The binder covers a mostly nonpolar surface on a carbon monoxide dehydrogenase from Sulfolobaceae, formed by a hairpin of strands, neighboring loops and the start of a helix.

Target: MNEISGKEEIRDKEVAIKILGNKDNLLKCTPNVTKVEGNKFTAEMKMGPLQIELEGEIRDFQVLNNEVKNVIEVSGPGIIITINTNVKVEDKYVEWHASYDVRGPLSNAIRKTIDSKAKEVTKEIIACTLSLINVSNNS

Starting binder, a 72-residue miniprotein: SEEAEEVRKIMKEPLEYAKKNPKTTVRKISGEIISWKEALQYIGEYVINERFKPGSEDFKELTRELVELFAQ

Predicted starting complex, target first:
């Protein structure tokens, strides 16, 4: 439940590596981000009537050959989430994998919300980055 | 029930966090800023609603316990 993966078609391997290798594109494609400062960002998560503010940081971002890896740490009141992502770029598709760990005194209370949000956010990031790859190649 | 005891365990750490961090606040969607202690009422209700049907005995018992905690 704490892992999400997929495979998406792409038109151009080199364009995909360029787009995915730029961490600014990751942040631009992340929904609910309200503020960005370098590798750090602020985001929000809705839980019932509450809007919980999260502070995030891209702590590690590496591009090696055809792989893009990163570590993002997100924290809020009583919660720390560590997200590890890996994208392998092939000639006509990308394979991506993300895992996350949820810690802190609130972690068990919000686990179902975190799992649901991880799926939604991942779909939005993937759709946005694929759009960037396709536009760069055809515009 | 075992499920009701699990909710009590889940809420234990957030309550202890509130005691250690009295200045922590949370924003409601309305824009209102509330204390972590007040936010725990909403979080507790969310946890209960995820696991129990309204009107069930466990729902009523856990909801009452939550209200009593907030009133203190």
């Amino acid at each position: 439940m704490n892992e999400i993966s997929g495979k998406e078609e792409i038109r151009d391997k080199e364009v995909a590596i360029k787009i995915l290798g730029n961490k600014d594109n990751l942040l631009k494609c992340t929904p609910n981000v309200t503020k960005v400062e370098g590798n750090k960002f602020t985001a929000e998560m809705k839980m019932g009537p509450l809007q919980i503010e999260l502070e995030g940081e891209i702590r590690d971002f590496q591009v090696l050959n055809n792989e893009v890896k990163n570590v993002i740490e997100v924290s809020g009141p009583g919660i720390i989430i560590t997200i590890n992502t890996n994208v392998k770029v092939e000639d006509k598709y990308v394979e991506w994998h993300a895992s996350y760990d949820v810690r802190g005194p609130l972690s068990n209370a919000i686990r179902k919300t975190i799992d649901s949000k991880a799926k939604e956010v991942t779909k939005e990031i993937i759709a946005c980055t694929l759009s960037l790859i396709n536009v760069s190649n055809n515009s | 029930s075992e499920e009701a005891e699990e909710v009590r365990k889940i809420m234990k750490e957030p309550l202890e966090y509130a005691k250690k961090n009295p200045k922590t606040t949370v924003r409601k969607i309305s824009g209102e800023i509330i204390s972590w202690k007040e936010a725990l009422q909403y979080i507790g209700e969310y946890v209960i609603n995820e696991r129990f049907k309204p009107g069930s005995e466990d729902f009523k018992e856990l909801t009452r316990e939550l209200v009593e905690l907030f009133a203190q």

The binder's first helix lies against target P77, G78, P105, L106, N108 and A109. A short strand and loop follow the target's hairpin, which runs from E44 to I52, and the second helix reaches from that hairpin to target K112 and T113.

All structures and effects on binding here come from computer prediction, not from measurement. Each step adds mutations to the parent, the best design so far. Because they arrive in groups, the part any one plays is an inference. Residues belong to the binder unless marked as the target's.

Step 1. What do P14I and I29V do to the starting design?

Prediction: The variant ranks better and becomes the parent. In the first helix, P14 lay against target P105 and L106, whereas I14 meets target A109. Nearby, E13 gains a hydrogen bond to target N108. In the loop, V29 keeps isoleucine's contacts with target K46 and P49, including the backbone hydrogen bond to the latter, and adds target Q51. Removing a proline may also steady the helix.

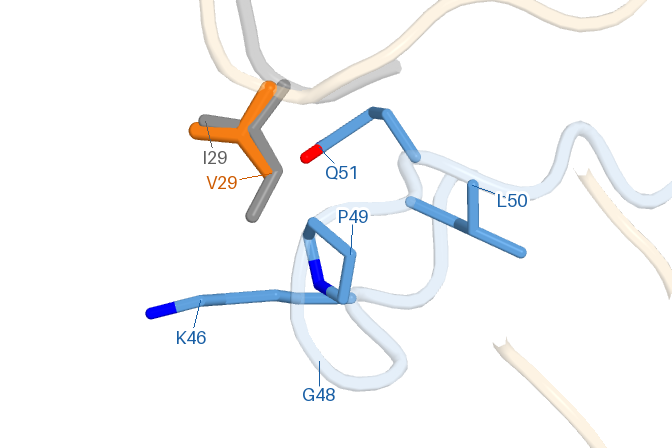
I29V beside target K46, P49 and Q51, with the old side chain gray, the new one orange and target residues blue. Each close-up shows one of several predicted models, with close polar atoms joined by dashes; a bond that most other predictions lack is treated as absent in the text.

Step 2. How do R27E, V29I and I34M fare?

Prediction: They rank worse, so the parent stays. R27 made a backbone hydrogen bond to target Q51, but E27 has no lasting contact. I29 only grazes the hairpin and loses valine's backbone bond to target P49. M34 settles against target L50, which apparently does not make up for the looser pairing of backbones.

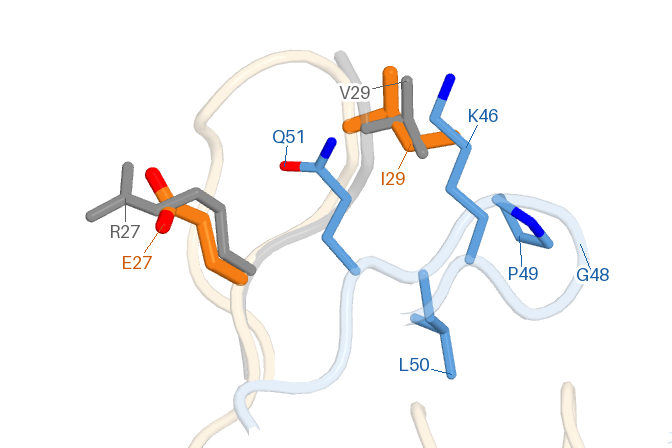
V29I and R27E near target K46, P49, L50 and Q51.

Step 3. What happens with I14K and L40F?

Prediction: The pair is strongly deleterious, and the model cannot place the binder reliably. In the parent, I14 touches target A109 and L40, in the second helix, touches target L106. Lysine would bring a charge to this nonpolar patch, and phenylalanine may crowd it.

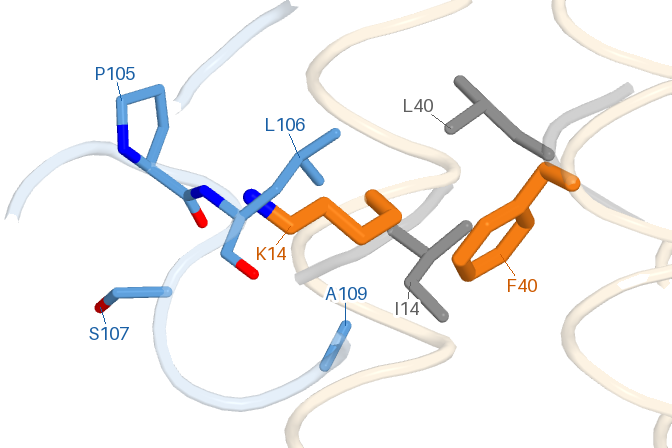
I14K and L40F overlaid on the parent's pose, near target P105, L106 and A109.

Step 4. What is the effect of K28Y, A39E and Y42R?

Prediction: Predicted affinity is far lower, and the binding mode becomes uncertain. K28 on the strand rested against target P49, while A39 and Y42 in the second helix covered target L50, with Y42 also reaching target P49. The hairpin's tip is hydrophobic, so surrounding it with new charges is plausibly costly.

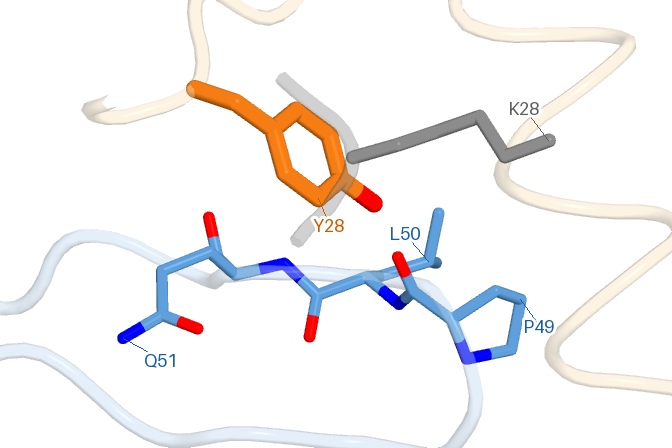
K28Y overlaid on the parent's pose, beside target P49, L50 and Q51.

Step 5. Where do I14V and R27E leave the design?

Prediction: It ranks worse than the parent. The shorter V14 touches target P105 in place of A109, and the hydrogen bond from E13 to target N108 disappears. E27 keeps the backbone bond to target Q51 this time. Its charge may still be unwelcome near target E44, which formed a salt bridge with R27 in the starting design.

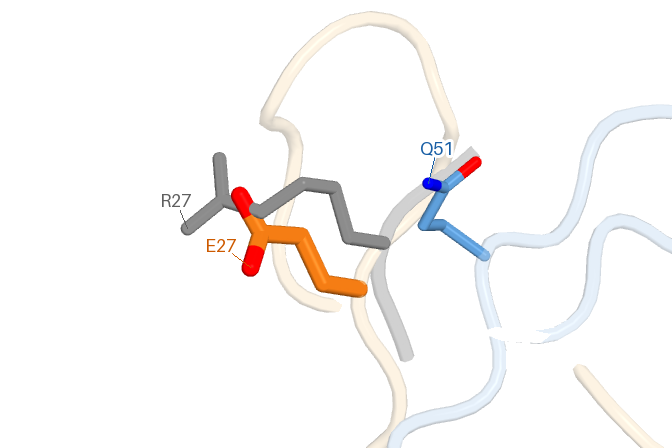
R27E next to target Q51.

Step 6. What follows from Y17I and R51D?

Prediction: The variant ranks far worse, with no dependable bound structure. Y17, in the first helix, spread over target G78, P105 and L106 and hydrogen bonded to the backbone of that glycine. Isoleucine has neither the flat ring nor the hydroxyl. R51, in the second helix, lay against the like-charged target K112, so aspartate looks attractive on paper, but any benefit is invisible in this pairing.

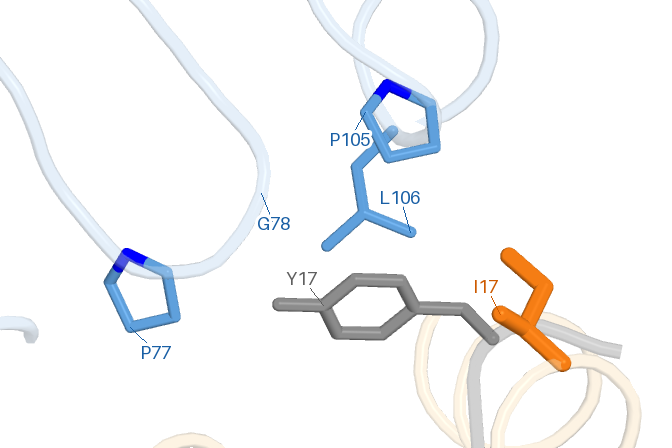
Y17I among target P77, G78, P105 and L106.

Step 7. How does the binder respond to Y17K, K28H and I43G?

Prediction: These are predicted to be highly deleterious, leaving its position unresolved. Lysine replaces the ring that covered target G78, P105 and L106, and glycine removes the second helix's side chain against target M47 and L50. Both changes would strip away hydrophobic packing. The effect of histidine beside target P49 cannot be separated from theirs.

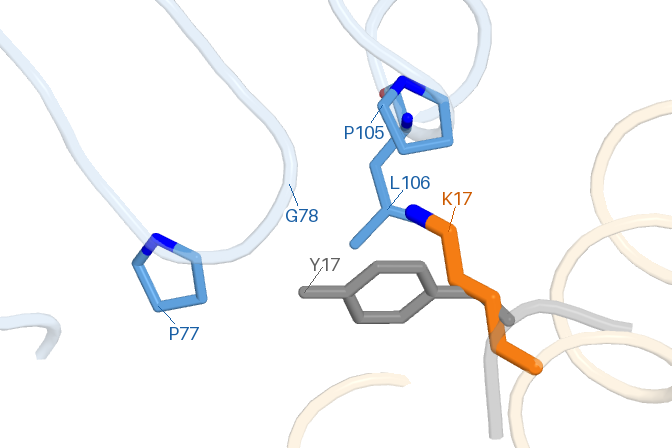
Y17K overlaid on the parent's pose, near target P77, G78, P105 and L106.

Step 8. What about E13H and A39L?

Prediction: Predicted affinity drops sharply, and no trustworthy pose emerges. E13 supplied the hydrogen bond to target N108, which histidine may not reproduce. A39 sat against target L50. Leucine preserves its nonpolar character, so if this position is responsible, lack of room is the likelier reason.

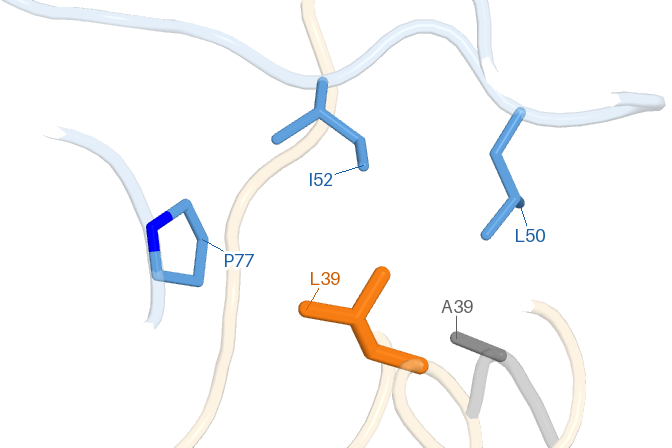
A39L near target L50, I52 and P77.

Step 9. How do Y17F and E50Q compare with the parent?

Prediction: They rank better, and both are carried forward. F17 gives up the hydrogen bond to target G78 but keeps the ring's packing and extends it to target P77, suggesting that the ring matters more than the hydroxyl. In the second helix, Q50 hydrogen bonds to target T113 just as glutamate did. Y46 gains a bond to the same threonine, and I14 now touches target L106.

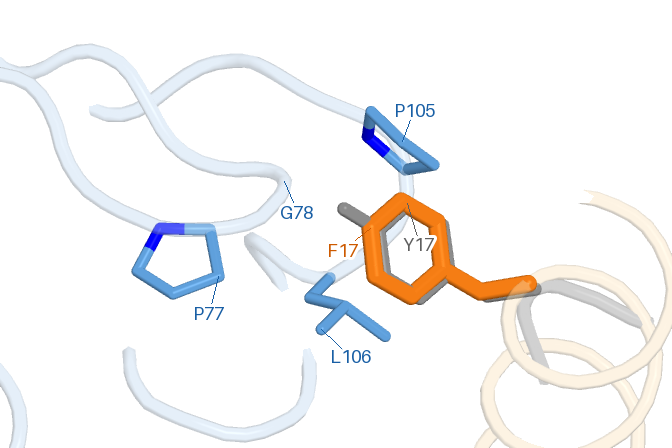
Y17F against target P77, G78, P105 and L106.

Step 10. What comes of E13Q, F17Y and A39E?

Prediction: This combination ranks far worse, and the model finds no convincing placement. Tyrosine at 17 was compatible with the interface earlier, so suspicion falls on the other mutations. Glutamine alters the partner of target N108, and glutamate puts a larger, charged group where A39 met target L50.

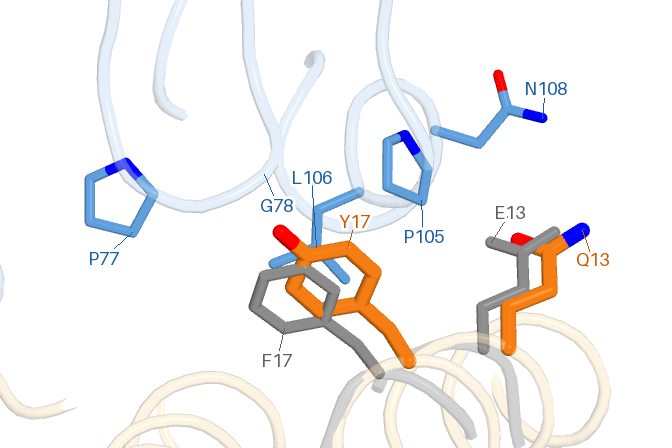
F17Y and E13Q near target P77, G78, P105, L106 and N108.

Step 11. What do Q50D and R51I bring?

Prediction: Together they are strongly deleterious. D50 forms a salt bridge with target K112 but loses the hydrogen bond to target T113 that both glutamate and glutamine could reach. I51 no longer holds the contact arginine had with target K112. A new salt bridge and extra packing elsewhere, on target L50 and L106, do not appear to compensate.

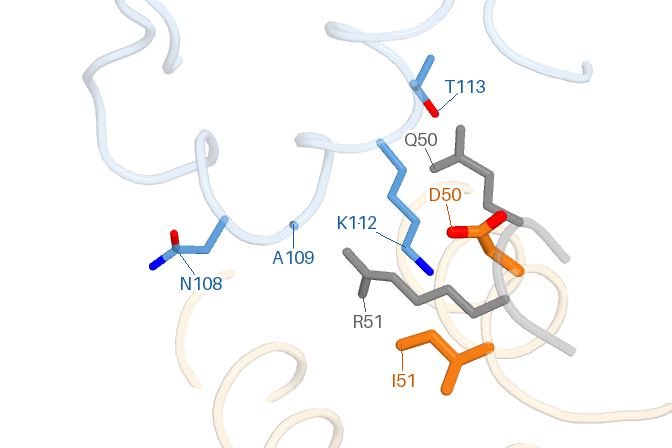
Q50D and R51I beside target N108, A109, K112 and T113.

Step 12. How do I10W and I43V turn out?

Prediction: Predicted affinity is much lower. In the first helix, I10 touched target N108 and A109, but W10 keeps only the alanine. E13 loses its bond to target N108, I14 leaves target A109 and F17 leaves target L106, as though the bulky tryptophan displaces the helix. The smaller V43 retains target M47 but loses target L50.

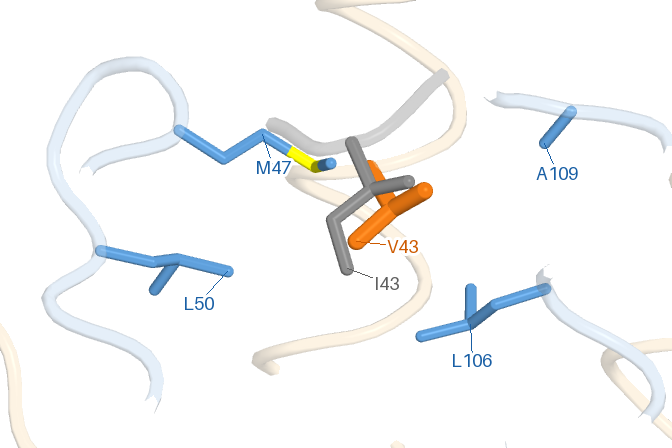
I43V near target M47, L50, L106 and A109.

Step 13. What is the result of K28N and Y46F?

Prediction: The design ranks far below the parent. N28 merely brushes the hairpin where lysine rested on target P49. In the second helix, F46 still lies against target M47 and adds target G48, but it cannot make tyrosine's hydrogen bond to target T113. Unlike position 17, this site seems to need a polar group on its ring.

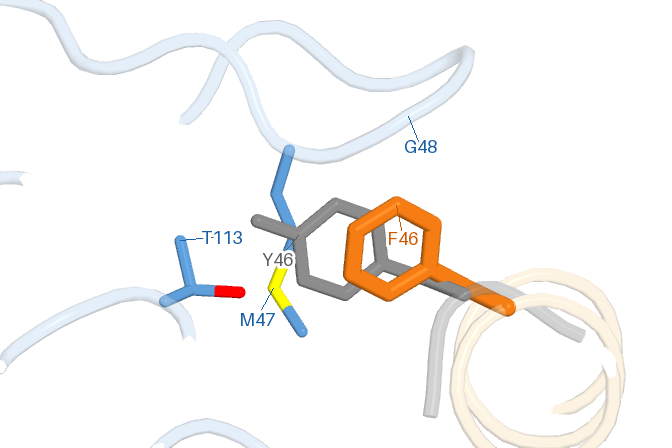
Y46F beside target M47, G48 and T113.

Step 14. What changes with S35N, I43L and R51Y?

Prediction: The set is predicted to be beneficial and gives a new parent. L43 keeps target M47 and trades target L50 for A109, linking the hairpin to the target's helix. Y51 lies against target K112 as arginine did, but without the like charge, which may relieve repulsion. Position 35, on the second strand, has no persistent target contact before or after.

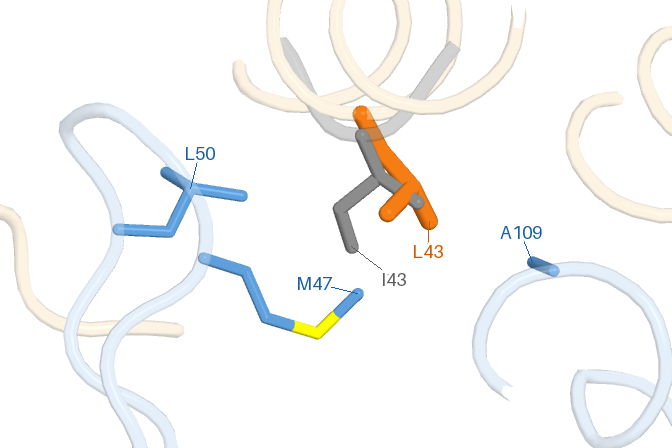
I43L among target M47, L50 and A109.

Step 15. How is the design affected by E13L, Y42F and L43K?

Prediction: It ranks far worse, and its bound arrangement is left in doubt. Leucine cannot make E13's hydrogen bond to target N108, and lysine would put a charge in the nonpolar space L43 filled between target M47 and A109. Y42F keeps the ring that covered target P49 and L50, so it looks the mildest change, though it is not tested alone.

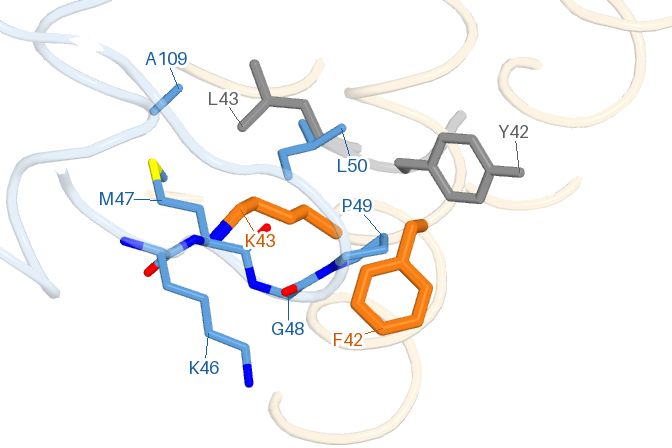
L43K and Y42F overlaid on the parent's pose, near target M47, P49, L50 and A109.

Step 16. Where do L40G, Y46H and P54E place the design?

Prediction: Predicted affinity is higher, and all three are kept. H46 retains tyrosine's packing on target M47 and its hydrogen bond to target T113, and adds a bond to the backbone of target G48. Its ring nitrogens suit this partly polar site. Elsewhere, R27 regains its salt bridge with target E44. Positions 40 and 54 have no lasting target contact in either design, so contacts do not explain their part.

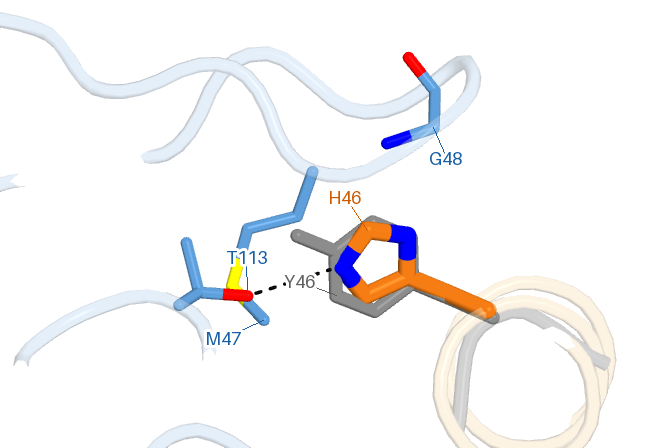
Y46H beside target M47, G48 and T113.

Step 17. What happens with F17V and R27T?

Prediction: The variant ranks much worse and is set aside. V17 still touches target P105 and L106 but loses target P77 and G78, probably for lack of reach. T27 keeps the backbone bond to target Q51 and loses the salt bridge with target E44. The hydrogen bonds from E13 to target N108 and from H46 to target G48 also vanish.

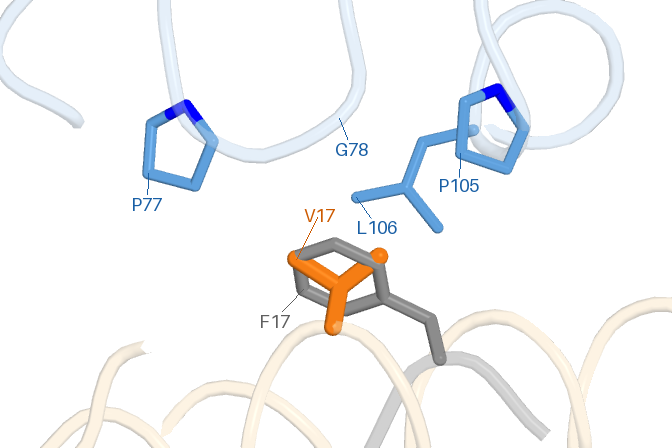
F17V near target P77, G78, P105 and L106.

The best design overall comes from step 16 and carries P14I, Y17F, I29V, S35N, L40G, I43L, Y46H, E50Q, R51Y and P54E. It ranks far better than the start, and its interface is predicted with confidence.

Final binder: SEEAEEVRKIMKEILEFAKKNPKTTVRKVSGEIINWKEAGQYLGEHVINQYFKEGSEDFKELTRELVELFAQ

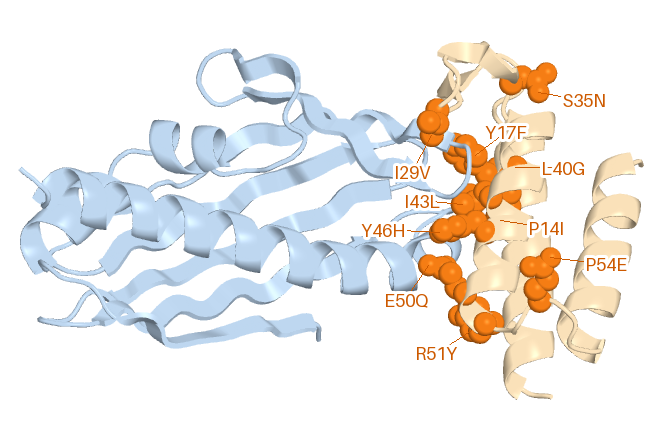
The final complex, with the target pale blue, the binder pale orange and side chains that differ from the start as orange spheres.

What does this target want from a binder? The predictions favor a close-fitting hydrophobic center: an aromatic ring at 17 over target P77, G78, P105 and L106, isoleucines at 10 and 14 against target A109, and leucine at 43 between target M47 and A109. Small A39 and aromatic Y42 cover target L50. W36 and V47 add packing, though neither was varied.

Along the hairpin, the predictions favor backbone pairing through R27 and V29, with the arginine facing target E44. At the rim they favor E13 bonding to target N108, a polar ring at 46 and glutamine at 50 bonding to target T113, and an uncharged tyrosine at 51 against target K112.

Judging from grouped mutations, the changes to avoid are charges at 14, 17, 39 or 43, extra bulk at 10 or 39, smaller side chains at 17 or 43, replacement of E13 or R27, and loss of the hydrogen bonds to target T113.